Client: The site I want to bind on protein N-terminal glutamine amidohydrolase from Aphidomorpha mixes charged side chains, exposed backbone and hydrophobic patches. How can an antibody cover the greasy parts while replacing the water it strips from the polar ones?

The target sequence is: MSSESEQSSSLVIPQKSDCMYTACFCEENIWQLAKLILDLNKSTPNMKCYVIFVSNYNKCVHLWNQNSSHNEGLVFWDYHVFLIVQHLDNTLVFDMDTRLPFPVPFAQYAKEAIREEFKESHSKRYFKVVDADVFVAQFSSDRNHMIEEGGWMSPPPPYPPILNEDKVHNLDNFISMDPSNEFGPVLNLEEFKARFS

My starting antibody Fv is: VH: QVQLVQSGAEVKKPGASVKVSCKAFGQTSDLFNTHWVRQAPGQGLEWVGWISFYNGQTRYAQKFQGRVTMTRDTSISTAYMELSRLRSDDTAVYYCARREFYTVEIVESWGQGTMVTVSS VL: DIQMTQSPSSVSASVGDRVTIACQASQYISNELNWYQQRPGKAPQLLIYAASSLQSGVPSRFSGSGSGTDFTLTINSLQPEDFATYYCQQTDSQPRTFGGGTKLEIK

Backbone model:
């Protein structure tokens, strides 16, 4: 039995309880997770890792089966961030804020968390697909968007702000669904499903 | 088959600090978190926090934030938990536990526990 | 913090009996629930992870079920070695809170 064969068939995944998590800092939670998964799988061949930003012009995107009091877990995000890992024939979604398993197969996440568009054109959702290594290397946040006059809107992560070598806050460039395709392609729901199905 | 062996029992006065060690035998990788859990006499289990053995990142339960420090020394396969400003209600058995990251089989190891007694 | 309510707090049973232990979370935790067995004077041991998955080496008489907020551990034919305290633990959110425990005693 070959050790490379066994290693190539095994994706190393942390448990959710072993991941860094800070409420309301979804992009930083996914930054930490992406870095961890890339580090854990340096030797895993044919593993691809993508950070997904879901948003729209109105900064109001719906997802179901999120952690909320709604009976179907419906949440309206201004943006949301999750991770996709593809390995062999498996496409797995890691969403730190879903009621669904961690990870969950993409087909299940698409059916149960994303579902269909509402009829109104202003409610359509767009998905930016960012290579995880690009996100880990380029993302920077000074966290000032989470500071109000009385202090933090929500307690910040226990680690220092994430800064790339330019040290310039660029969260909005990742959230933007402008067709410029900065940091990665922006897909509508049909294109997104086709890309990962 | 990782075996976790913890340091011996400690008796401390209120206001002191204690540092508990957790040494792994048979360890072949650093890809795991070490969790610390305590149990007061006759009581249930309480999670204290974890340290990543890979990169040293930590998360602590809020009630211990500011009093607990977790560290590790990868050269001797040992994790540490230090609790400061001890109070009588910190009297407990402190366990370390770890789980290697796998896609198929989960293997979880626990240390034997370290009794920490805080008495005036 | 997610509160984990475990019931009953204790149970008296005989060898061969079927025992059911319940655990309820104060908020939705999907399948992020572990069950532990702790014998007197020993460290806890993992029995069940992800609500229903048996840890390697755990006898098939143990089973777990549930998702969301309501979970159950079942022991189908008690053996002498099963008399211990059982804890549920949620692994969805920090802190990783435990239930209060269920002490299983020989009748």
């Amino acid at each position: 039995m070959s050790s490379e064969s066994e290693q190539s068939s095994s994706l190393v995944i942390p448990q959710k309880s072993d991941c860094m998590y800070t409420a309301c800092f979804c992009e930083e939670n996914i930054w930490q997770l992406a870095k961890l998964i890339l580090d854990l799988n340096k030797s895993t061949p044919n593993m691809k890792c993508y950070v997904i930003f879901v948003s729209n012009y109105n900064k109001c995107v719906h997802l179901w089966n999120q952690n909320s009091s709604h009976n179907e877990g419906l949440v309206f995000w201004d943006y949301h961030v999750f991770l996709i890992v593809q390995h062999l024939d498996n496409t797995l979604v890691f969403d730190m804020d879903t009621r669904l398993p961690f990870p969950v197969p993409f087909a299940q996440y698409a059916k149960e968390a994303i579902r269909e568009e509402f009829k109104e054109s202003h409610s359509k959702r767009y998905f930016k697909v960012v290579d995880a290594d690009v996100f880990v290397a380029q993302f920077s946040s000074d966290r000032n968007h989470m500071i109000e006059e009385g202090g933090w809107m929500s307690p910040p992560p226990p680690y220092p702000p994430i800064l790339n070598e330019d040290k310039v806050h660029n969260l909005d460039n990742f959230i933007s669904m402008d067709p410029s395709n900065e940091f990665g392609p922006v897909l509508n729901l049909e294109e997104f499903k086709a890309r990962f199905s | 088959q990782v075996q976790l062996v913890q340091s011996g029992a400690e008796v401390k006065k209120p206001g002191a600090s204690v540092k508990v060690s957790c040494k792994a035998f048979g360890q072949t990788s650093d890809l795991f978190n070490t969790h610390w859990v305590r149990q007061a006499p006759g009581q249930g289990l309480e999670w204290v926090g974890w340290i990543s053995f890979y990169n040293g990142q930590t998360r602590y339960a809020q009630k211990f934030q500011g009093r607990v420090t977790m560290t590790r020394d990868t050269s001797i396969s040992t994790a540490y938990m230090e609790l400061s400003r001890l109070r009588s209600d910190d009297t407990a058995v402190y366990y370390c536990a770890r789980r290697e990251f796998y896609t198929v089989e989960i293997v979880e190891s626990w240390g034997q526990g370290t009794m920490v007694t805080v008495s005036s | 913090d997610i509160q984990m309510t475990q019931s009953p707090s204790s149970v008296s049973a005989s060898v061969g009996d079927r025992v059911t232990i319940a655990c309820q979370a104060s908020q939705y935790i999907s399948n992020e629930l572990n069950w532990y067995q702790q014998r007197p004077g020993k460290a806890p041991q993992l029995l069940i992870y992800a609500a229903s998955s048996l840890q390697s080496g755990v006898p098939s008489r143990f089973s777990g079920s549930g998702s969301g907020t309501d979970f159950t551990l079942t022991i189908n034919s008690l053996q002498p070695e099963d008399f211990a305290t059982y804890y549920c633990q949620q692994t969805d959110s920090q802190p990783r809170t435990f239930g209060g425990g269920t002490k299983l005693e020989i009748k």

Consultant: We can examine that through substitutions, comparing each trial with the best design so far. All structures and binding effects here are computed predictions, not laboratory measurements. HC and LC mark the antibody's heavy and light chains, and numbering runs sequentially along each chain.

Client: HC Trp50 rests against target Asp18 and Met20, and LC Tyr28 against target Arg99. After HC Trp50 to Tyr and LC Tyr28 to Leu, how well does the antibody bind?

Consultant: Probably far less well than before, so we keep the starting design. The variant cannot be placed reliably on the target, leaving its contacts unknown. Losing aromatic surface may matter, but either substitution could be responsible.

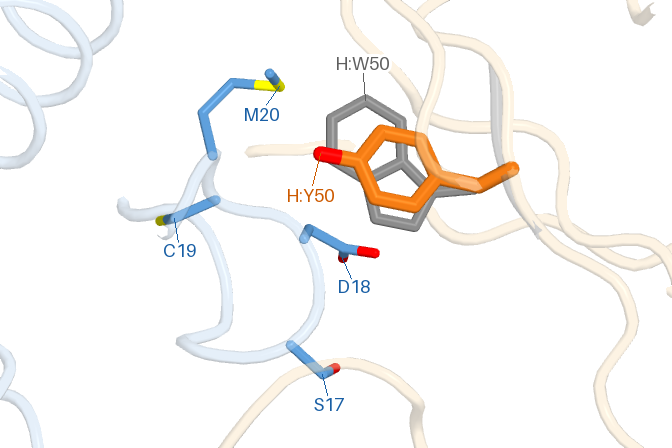
HC Trp50 to Tyr is overlaid on the earlier design's pose near target Ser17, Asp18, Cys19 and Met20, with the old side chain gray, the new one orange and target residues blue. Only one of the repeated predictions is pictured each time, with dashes for its possible hydrogen bonds; the description keeps to bonds found in a majority of the models.

Client: LC Gln94, in CDR-L3, only grazes target Ser17 and Cys19. What does LC Gln94 to Asn do to the strength of the complex?

Consultant: It is predicted to strengthen it, and we carry it forward. Asn lies against target Ser17 and hydrogen-bonds to its backbone. Shortening the side chain by one carbon seems to put the amide where this loop can use it.

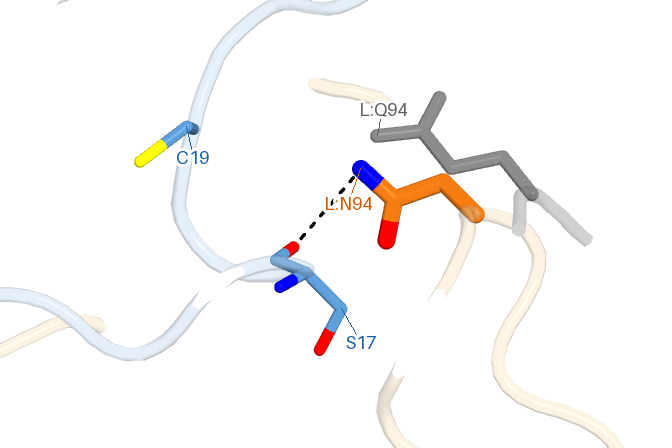
LC Gln94 to Asn is shown with target Ser17 and Cys19.

Client: HC Phe101, in CDR-H3, contacts target Pro14, Asp18 and Leu40. Should I expect HC Phe101 to Trp to leave binding intact, or change it?

Consultant: Expect a large change for the better, making this the best design so far. Trp keeps those contacts, reaches target Leu36 and hydrogen-bonds to target Asp18, while HC Arg59 gains contact with target Pro158. The indole probably suits this spot because it offers both a broad hydrophobic face and an NH for the carboxylate.

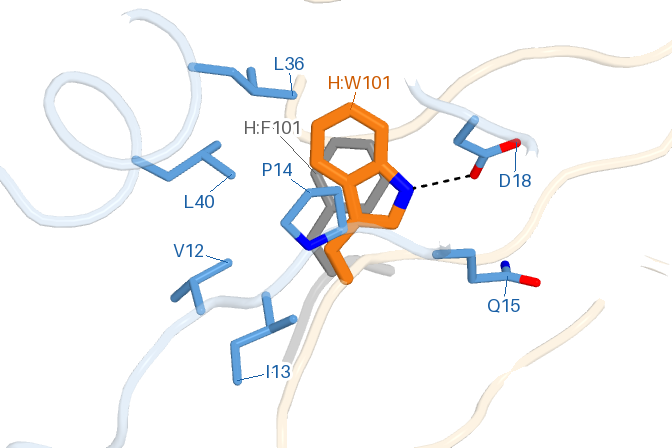
HC Phe101 to Trp is shown with target Pro14, Asp18, Leu36 and Leu40.

Client: With that Trp spanning target Asp18 and both leucines, how does the HC Trp101 to Tyr variant compare?

Consultant: It is predicted to bind more weakly, so Trp stays. Tyr retains target Pro14, Asp18 and Leu40 as neighbours but loses Leu36 and the hydrogen bond. Its hydroxyl apparently cannot stand in for the differently placed indole NH.

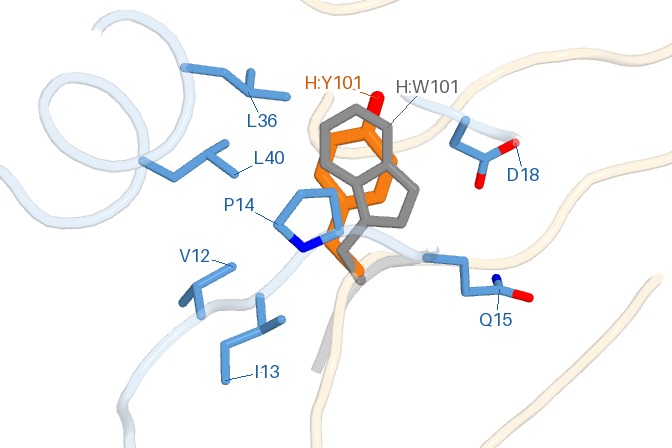
HC Trp101 to Tyr is shown with target Pro14, Asp18, Leu36 and Leu40.

Client: HC Arg99, also in CDR-H3, now just brushes target Gln15. How well does the antibody bind after HC Arg99 to Tyr?

Consultant: Probably much less well. Tyr brushes the same residue, so the contacts do not explain the loss. Arg may help through its charge or by shaping its own loop, and we keep it.

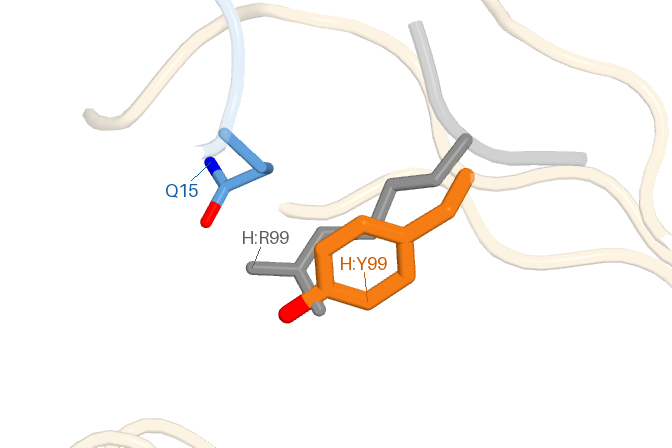
HC Arg99 to Tyr is shown with target Gln15.

Client: HC Thr58 hardly reaches target Met20, whereas LC Arg96 hydrogen-bonds to target Gln15 and Ser17 and forms a salt bridge with target Asp18. What do HC Thr58 to Trp and LC Arg96 to Thr together do to the complex?

Consultant: Nothing notable to its predicted strength, and neither is adopted. Trp skims target Met20 and Pro158, and Thr skims target Ser17. LC Ser30 gains a hydrogen bond to the target Arg99 backbone, while HC Leu31 loses target Leu40 and LC Thr91 loses its backbone bond to target Ser17. Gains may offset losses, or the arginine's bonds may be worth less than they appear.

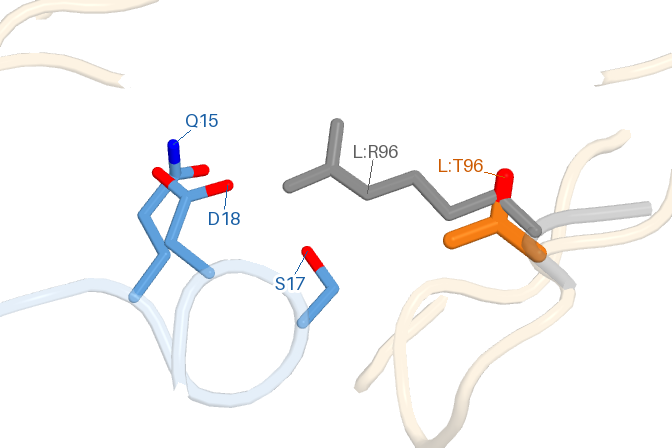
LC Arg96 to Thr is shown with target Gln15, Ser17 and Asp18.

Client: HC Gln57, in CDR-H2, lies against target Met20 and hydrogen-bonds to target Gln32. Should HC Gln57 to Glu leave binding intact?

Consultant: Expect a large change for the worse, so Gln remains. The hydrogen bond disappears, contact with target Met20 fades, and HC Trp50 loses target Cys19. Glu has a similar shape but cannot donate a hydrogen bond, and its charge is probably costly to bury here.

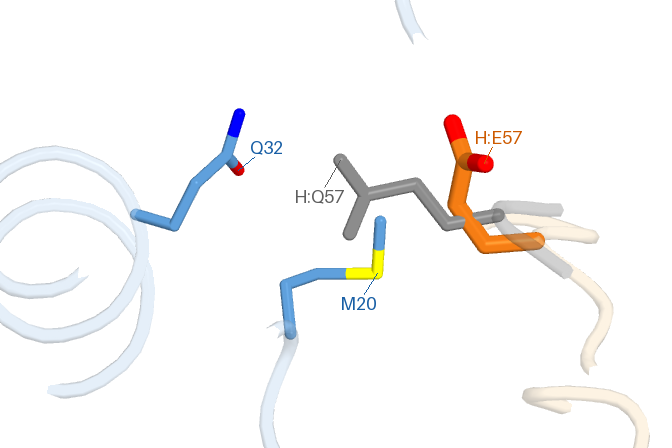
HC Gln57 to Glu is shown with target Met20 and Gln32.

Client: LC Ser30, in CDR-L1, sits at the fringe of target Arg99, Leu100 and Pro101. Describe how the LC Ser30 to Ile variant binds.

Consultant: More weakly than the best design so far, by prediction. Ile settles against those target residues, but HC Leu31 loses target Leu40. The added bulk may shift the antibody, trading contact in one place for contact in another.

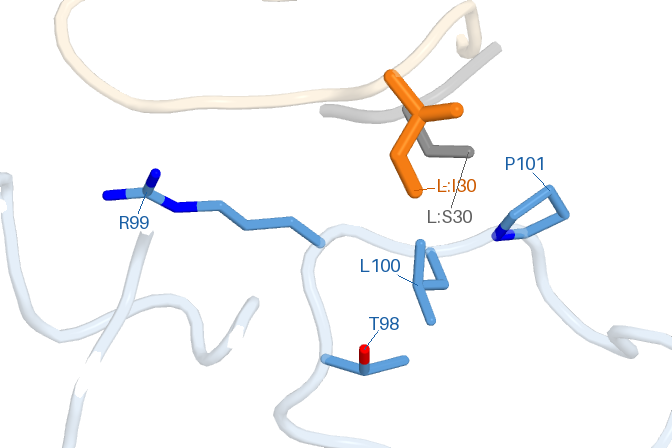
LC Ser30 to Ile is shown with target Arg99, Leu100 and Pro101.

Client: HC His35, in CDR-H1, hydrogen-bonds to target Asp18. After HC His35 to Asn, how good is binding?

Consultant: Probably far poorer. Asn scarcely reaches target Asp18, and LC Arg96 loses its hydrogen bond to target Gln15. Although Asn can donate hydrogen bonds, it is likely too short to make this one.

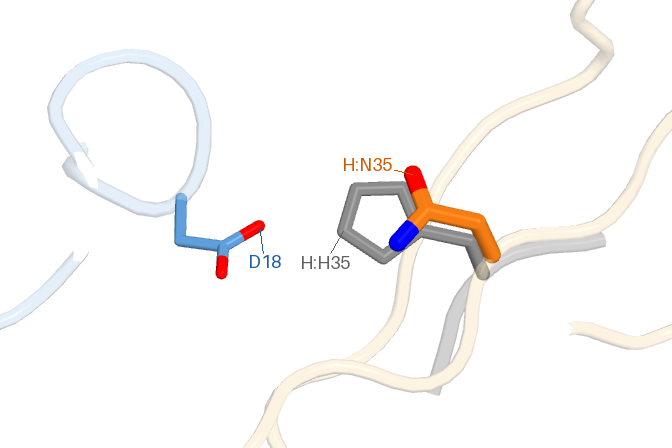
HC His35 to Asn is shown with target Asp18.

Client: HC Thr58 grazes target Met20, and HC Trp101 covers target Pro14, Leu36 and Leu40 while bonding to Asp18. What do HC Thr58 to Ala and HC Trp101 to Phe do to the complex?

Consultant: They are predicted to weaken it greatly. Ala has no lasting target contact, Phe lacks the hydrogen bond, and both that ring and HC Tyr54 lose target Leu36. The earlier comparison of Phe and Trp suggests that HC position 101 explains much of this, though Ala is not tested alone.

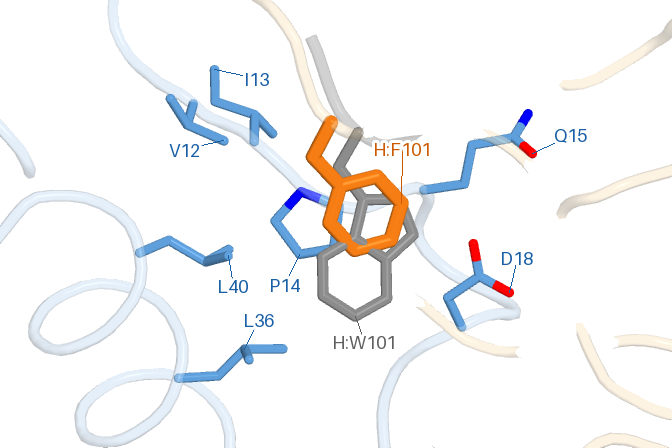
HC Trp101 to Phe is shown with target Pro14, Asp18, Leu36 and Leu40.

Client: HC Leu31 touches target Leu40, and LC Ser30 borders the target Arg99 loop. Should I expect HC Leu31 to Ile with LC Ser30 to Gln to change binding?

Consultant: Yes, the prediction is much worse. Yet Ile still touches target Leu40, and Gln contacts target Arg99 and hydrogen-bonds to the backbone of target Thr98 and Arg99. These contacts do not explain the loss, and neither substitution can be singled out.

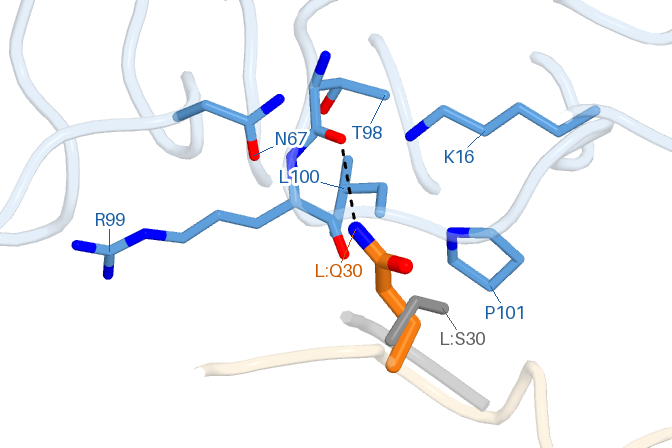
LC Ser30 to Gln is shown with target Thr98, Arg99, Leu100 and Pro101.

Client: LC Tyr28 leans on target Arg99. How does the LC Tyr28 to Glu variant compare with the best design so far?

Consultant: Its predicted binding is weaker. Glu still contacts target Arg99, but no salt bridge appears. A flat ring may suit this arginine better than an opposite charge does.

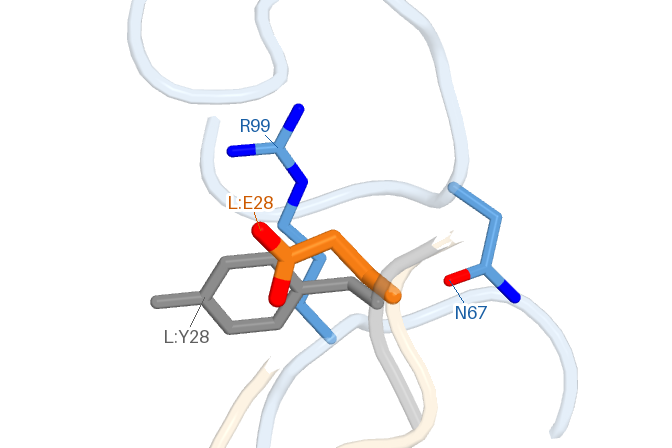
LC Tyr28 to Glu is shown with target Asn67 and Arg99.

Client: HC Gln57 engages target Met20 and Gln32, while LC Glu32 only skirts target Lys16 and Phe102. How well does the antibody bind after HC Gln57 to Phe and LC Glu32 to Phe?

Consultant: Probably far less well. HC Phe57 keeps target Met20 but cannot hydrogen-bond to target Gln32. LC Phe32 presses against target Lys16 and Phe102, and LC Ser30 bonds to the target Arg99 backbone, but HC Arg59 loses its packing against target Met20, as does LC Asp92 against target Lys16. The missing hydrogen bond echoes HC Gln57 to Glu, although the blame here may be shared.

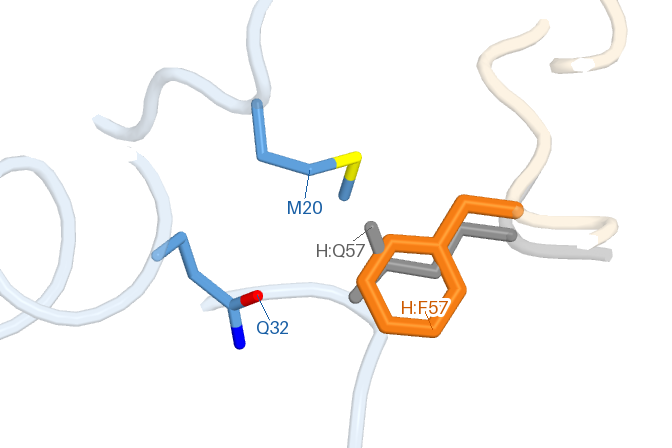
HC Gln57 to Phe is shown with target Met20 and Gln32.

Client: LC Arg96, in CDR-L3, bonds to target Gln15, Ser17 and Asp18. What does LC Arg96 to Tyr do to the strength of the complex?

Consultant: It weakens the modelled complex. Tyr contacts target Ser17 and bonds to its backbone. LC Thr91 trades its own bond to that serine for packing, LC Glu32 replaces LC Asp92 in packing against target Lys16, and HC Arg59 loses target Met20. Since the variant with LC Thr96 tolerates losing the salt bridge, disturbance from the bulky ring is a plausible cause.

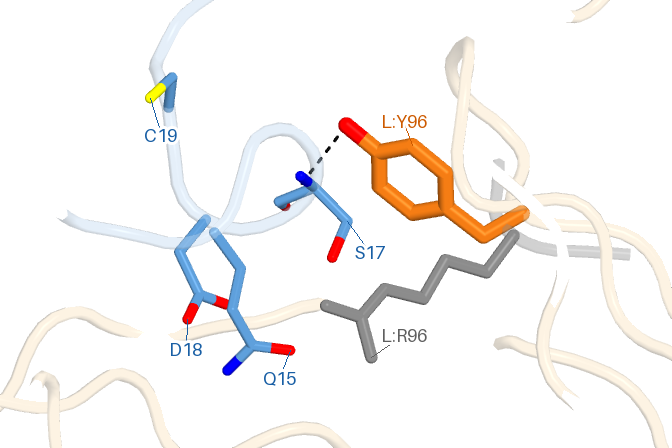
LC Arg96 to Tyr is shown with target Gln15, Ser17, Asp18 and Cys19.

Client: HC Asn33, in CDR-H1, nestles against target Asp18 and hydrogen-bonds to its backbone. Should HC Asn33 to Tyr leave binding intact, or change it?

Consultant: Expect it to be far worse. No dependable arrangement of the complex emerges, so I cannot describe new contacts. The ring may not fit where a small amide approaches the backbone so closely.

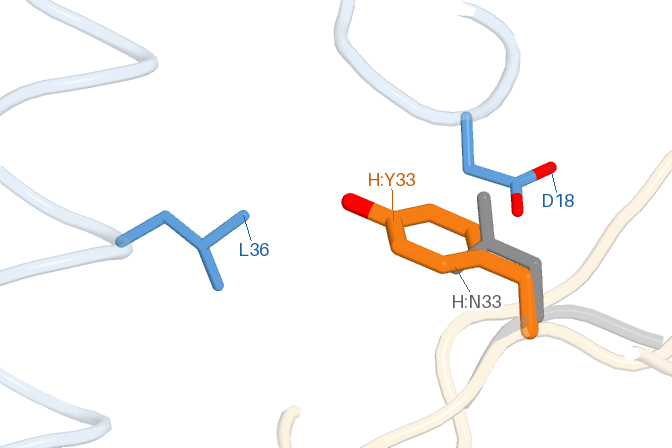
HC Asn33 to Tyr is shown with target Asp18 and Leu36.

Client: HC Leu31 meets target Leu40, and LC Arg96 bonds to target Gln15, Ser17 and Asp18. Describe binding with HC Leu31 to Lys and LC Arg96 to Val.

Consultant: It is predicted to be tighter, and both substitutions carry forward. Lys still meets target Leu40, Val only grazes target Ser17, and LC Thr91 loses its backbone bond to that serine. The contacts do not explain the gain. Lys might favor nearby target Asp39, or Val might avoid the cost of burying a charge, but neither is tested alone.

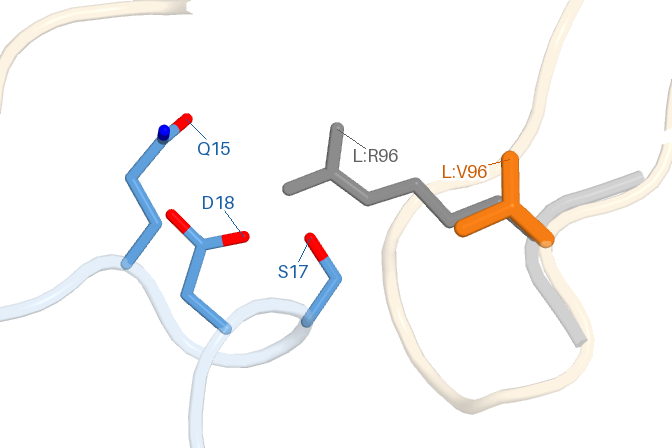
LC Arg96 to Val is shown with target Gln15, Ser17 and Asp18.

Client: LC Tyr28 still rests on target Arg99. After LC Tyr28 to His, how well does the antibody bind?

Consultant: Probably about as well as before, so Tyr stays. His keeps the contact, consistent with another flat ring serving the same role.

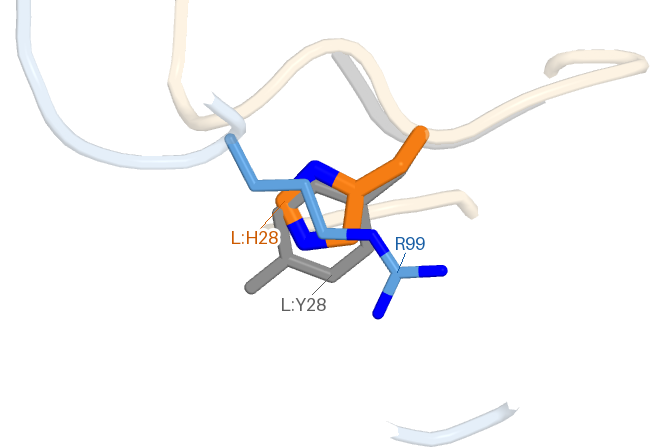
LC Tyr28 to His is shown with target Arg99.

Client: Which design comes out best overall?

Consultant: The one combining LC Gln94 to Asn, HC Phe101 to Trp, HC Leu31 to Lys and LC Arg96 to Val. It is predicted to bind far better than the start, with a confidently modelled interface.

Its sequence is: VH: QVQLVQSGAEVKKPGASVKVSCKAFGQTSDKFNTHWVRQAPGQGLEWVGWISFYNGQTRYAQKFQGRVTMTRDTSISTAYMELSRLRSDDTAVYYCARREWYTVEIVESWGQGTMVTVSS VL: DIQMTQSPSSVSASVGDRVTIACQASQYISNELNWYQQRPGKAPQLLIYAASSLQSGVPSRFSGSGSGTDFTLTINSLQPEDFATYYCQQTDSNPVTFGGGTKLEIK

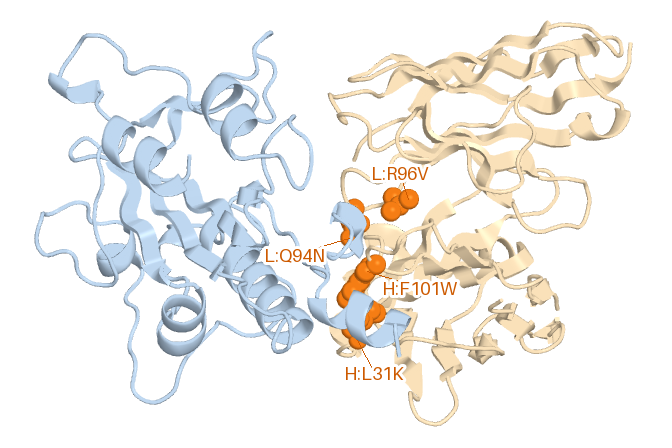
The whole final complex shows the target in pale blue, the antibody in pale orange and side chains that differ from the start as orange spheres.

Client: So what does this target want from a binder?

Consultant: The predictions favor well-placed hydrogen bonds around target Ser17 and Asp18, from Asn at HC 33, His at HC 35 and Asn at LC 94. They favor Trp at HC 101, which bonds to target Asp18 while covering target Leu36 and Leu40 on the helix, and a neutral amide at HC 57 facing target Gln32. They also support keeping HC Trp50 against target Met20, HC Arg99 beside target Gln15, and a ring at LC 28 against target Arg99. HC Lys31 and LC Val96 are favored as a pair.

They argue against bulky rings at HC 33 and LC 96, smaller rings at HC 101, acids at HC 57 and LC 28, and enlarging LC Ser30. Added contacts alone do not assure tighter predicted binding, so judge each substitution by what happens across the whole interface.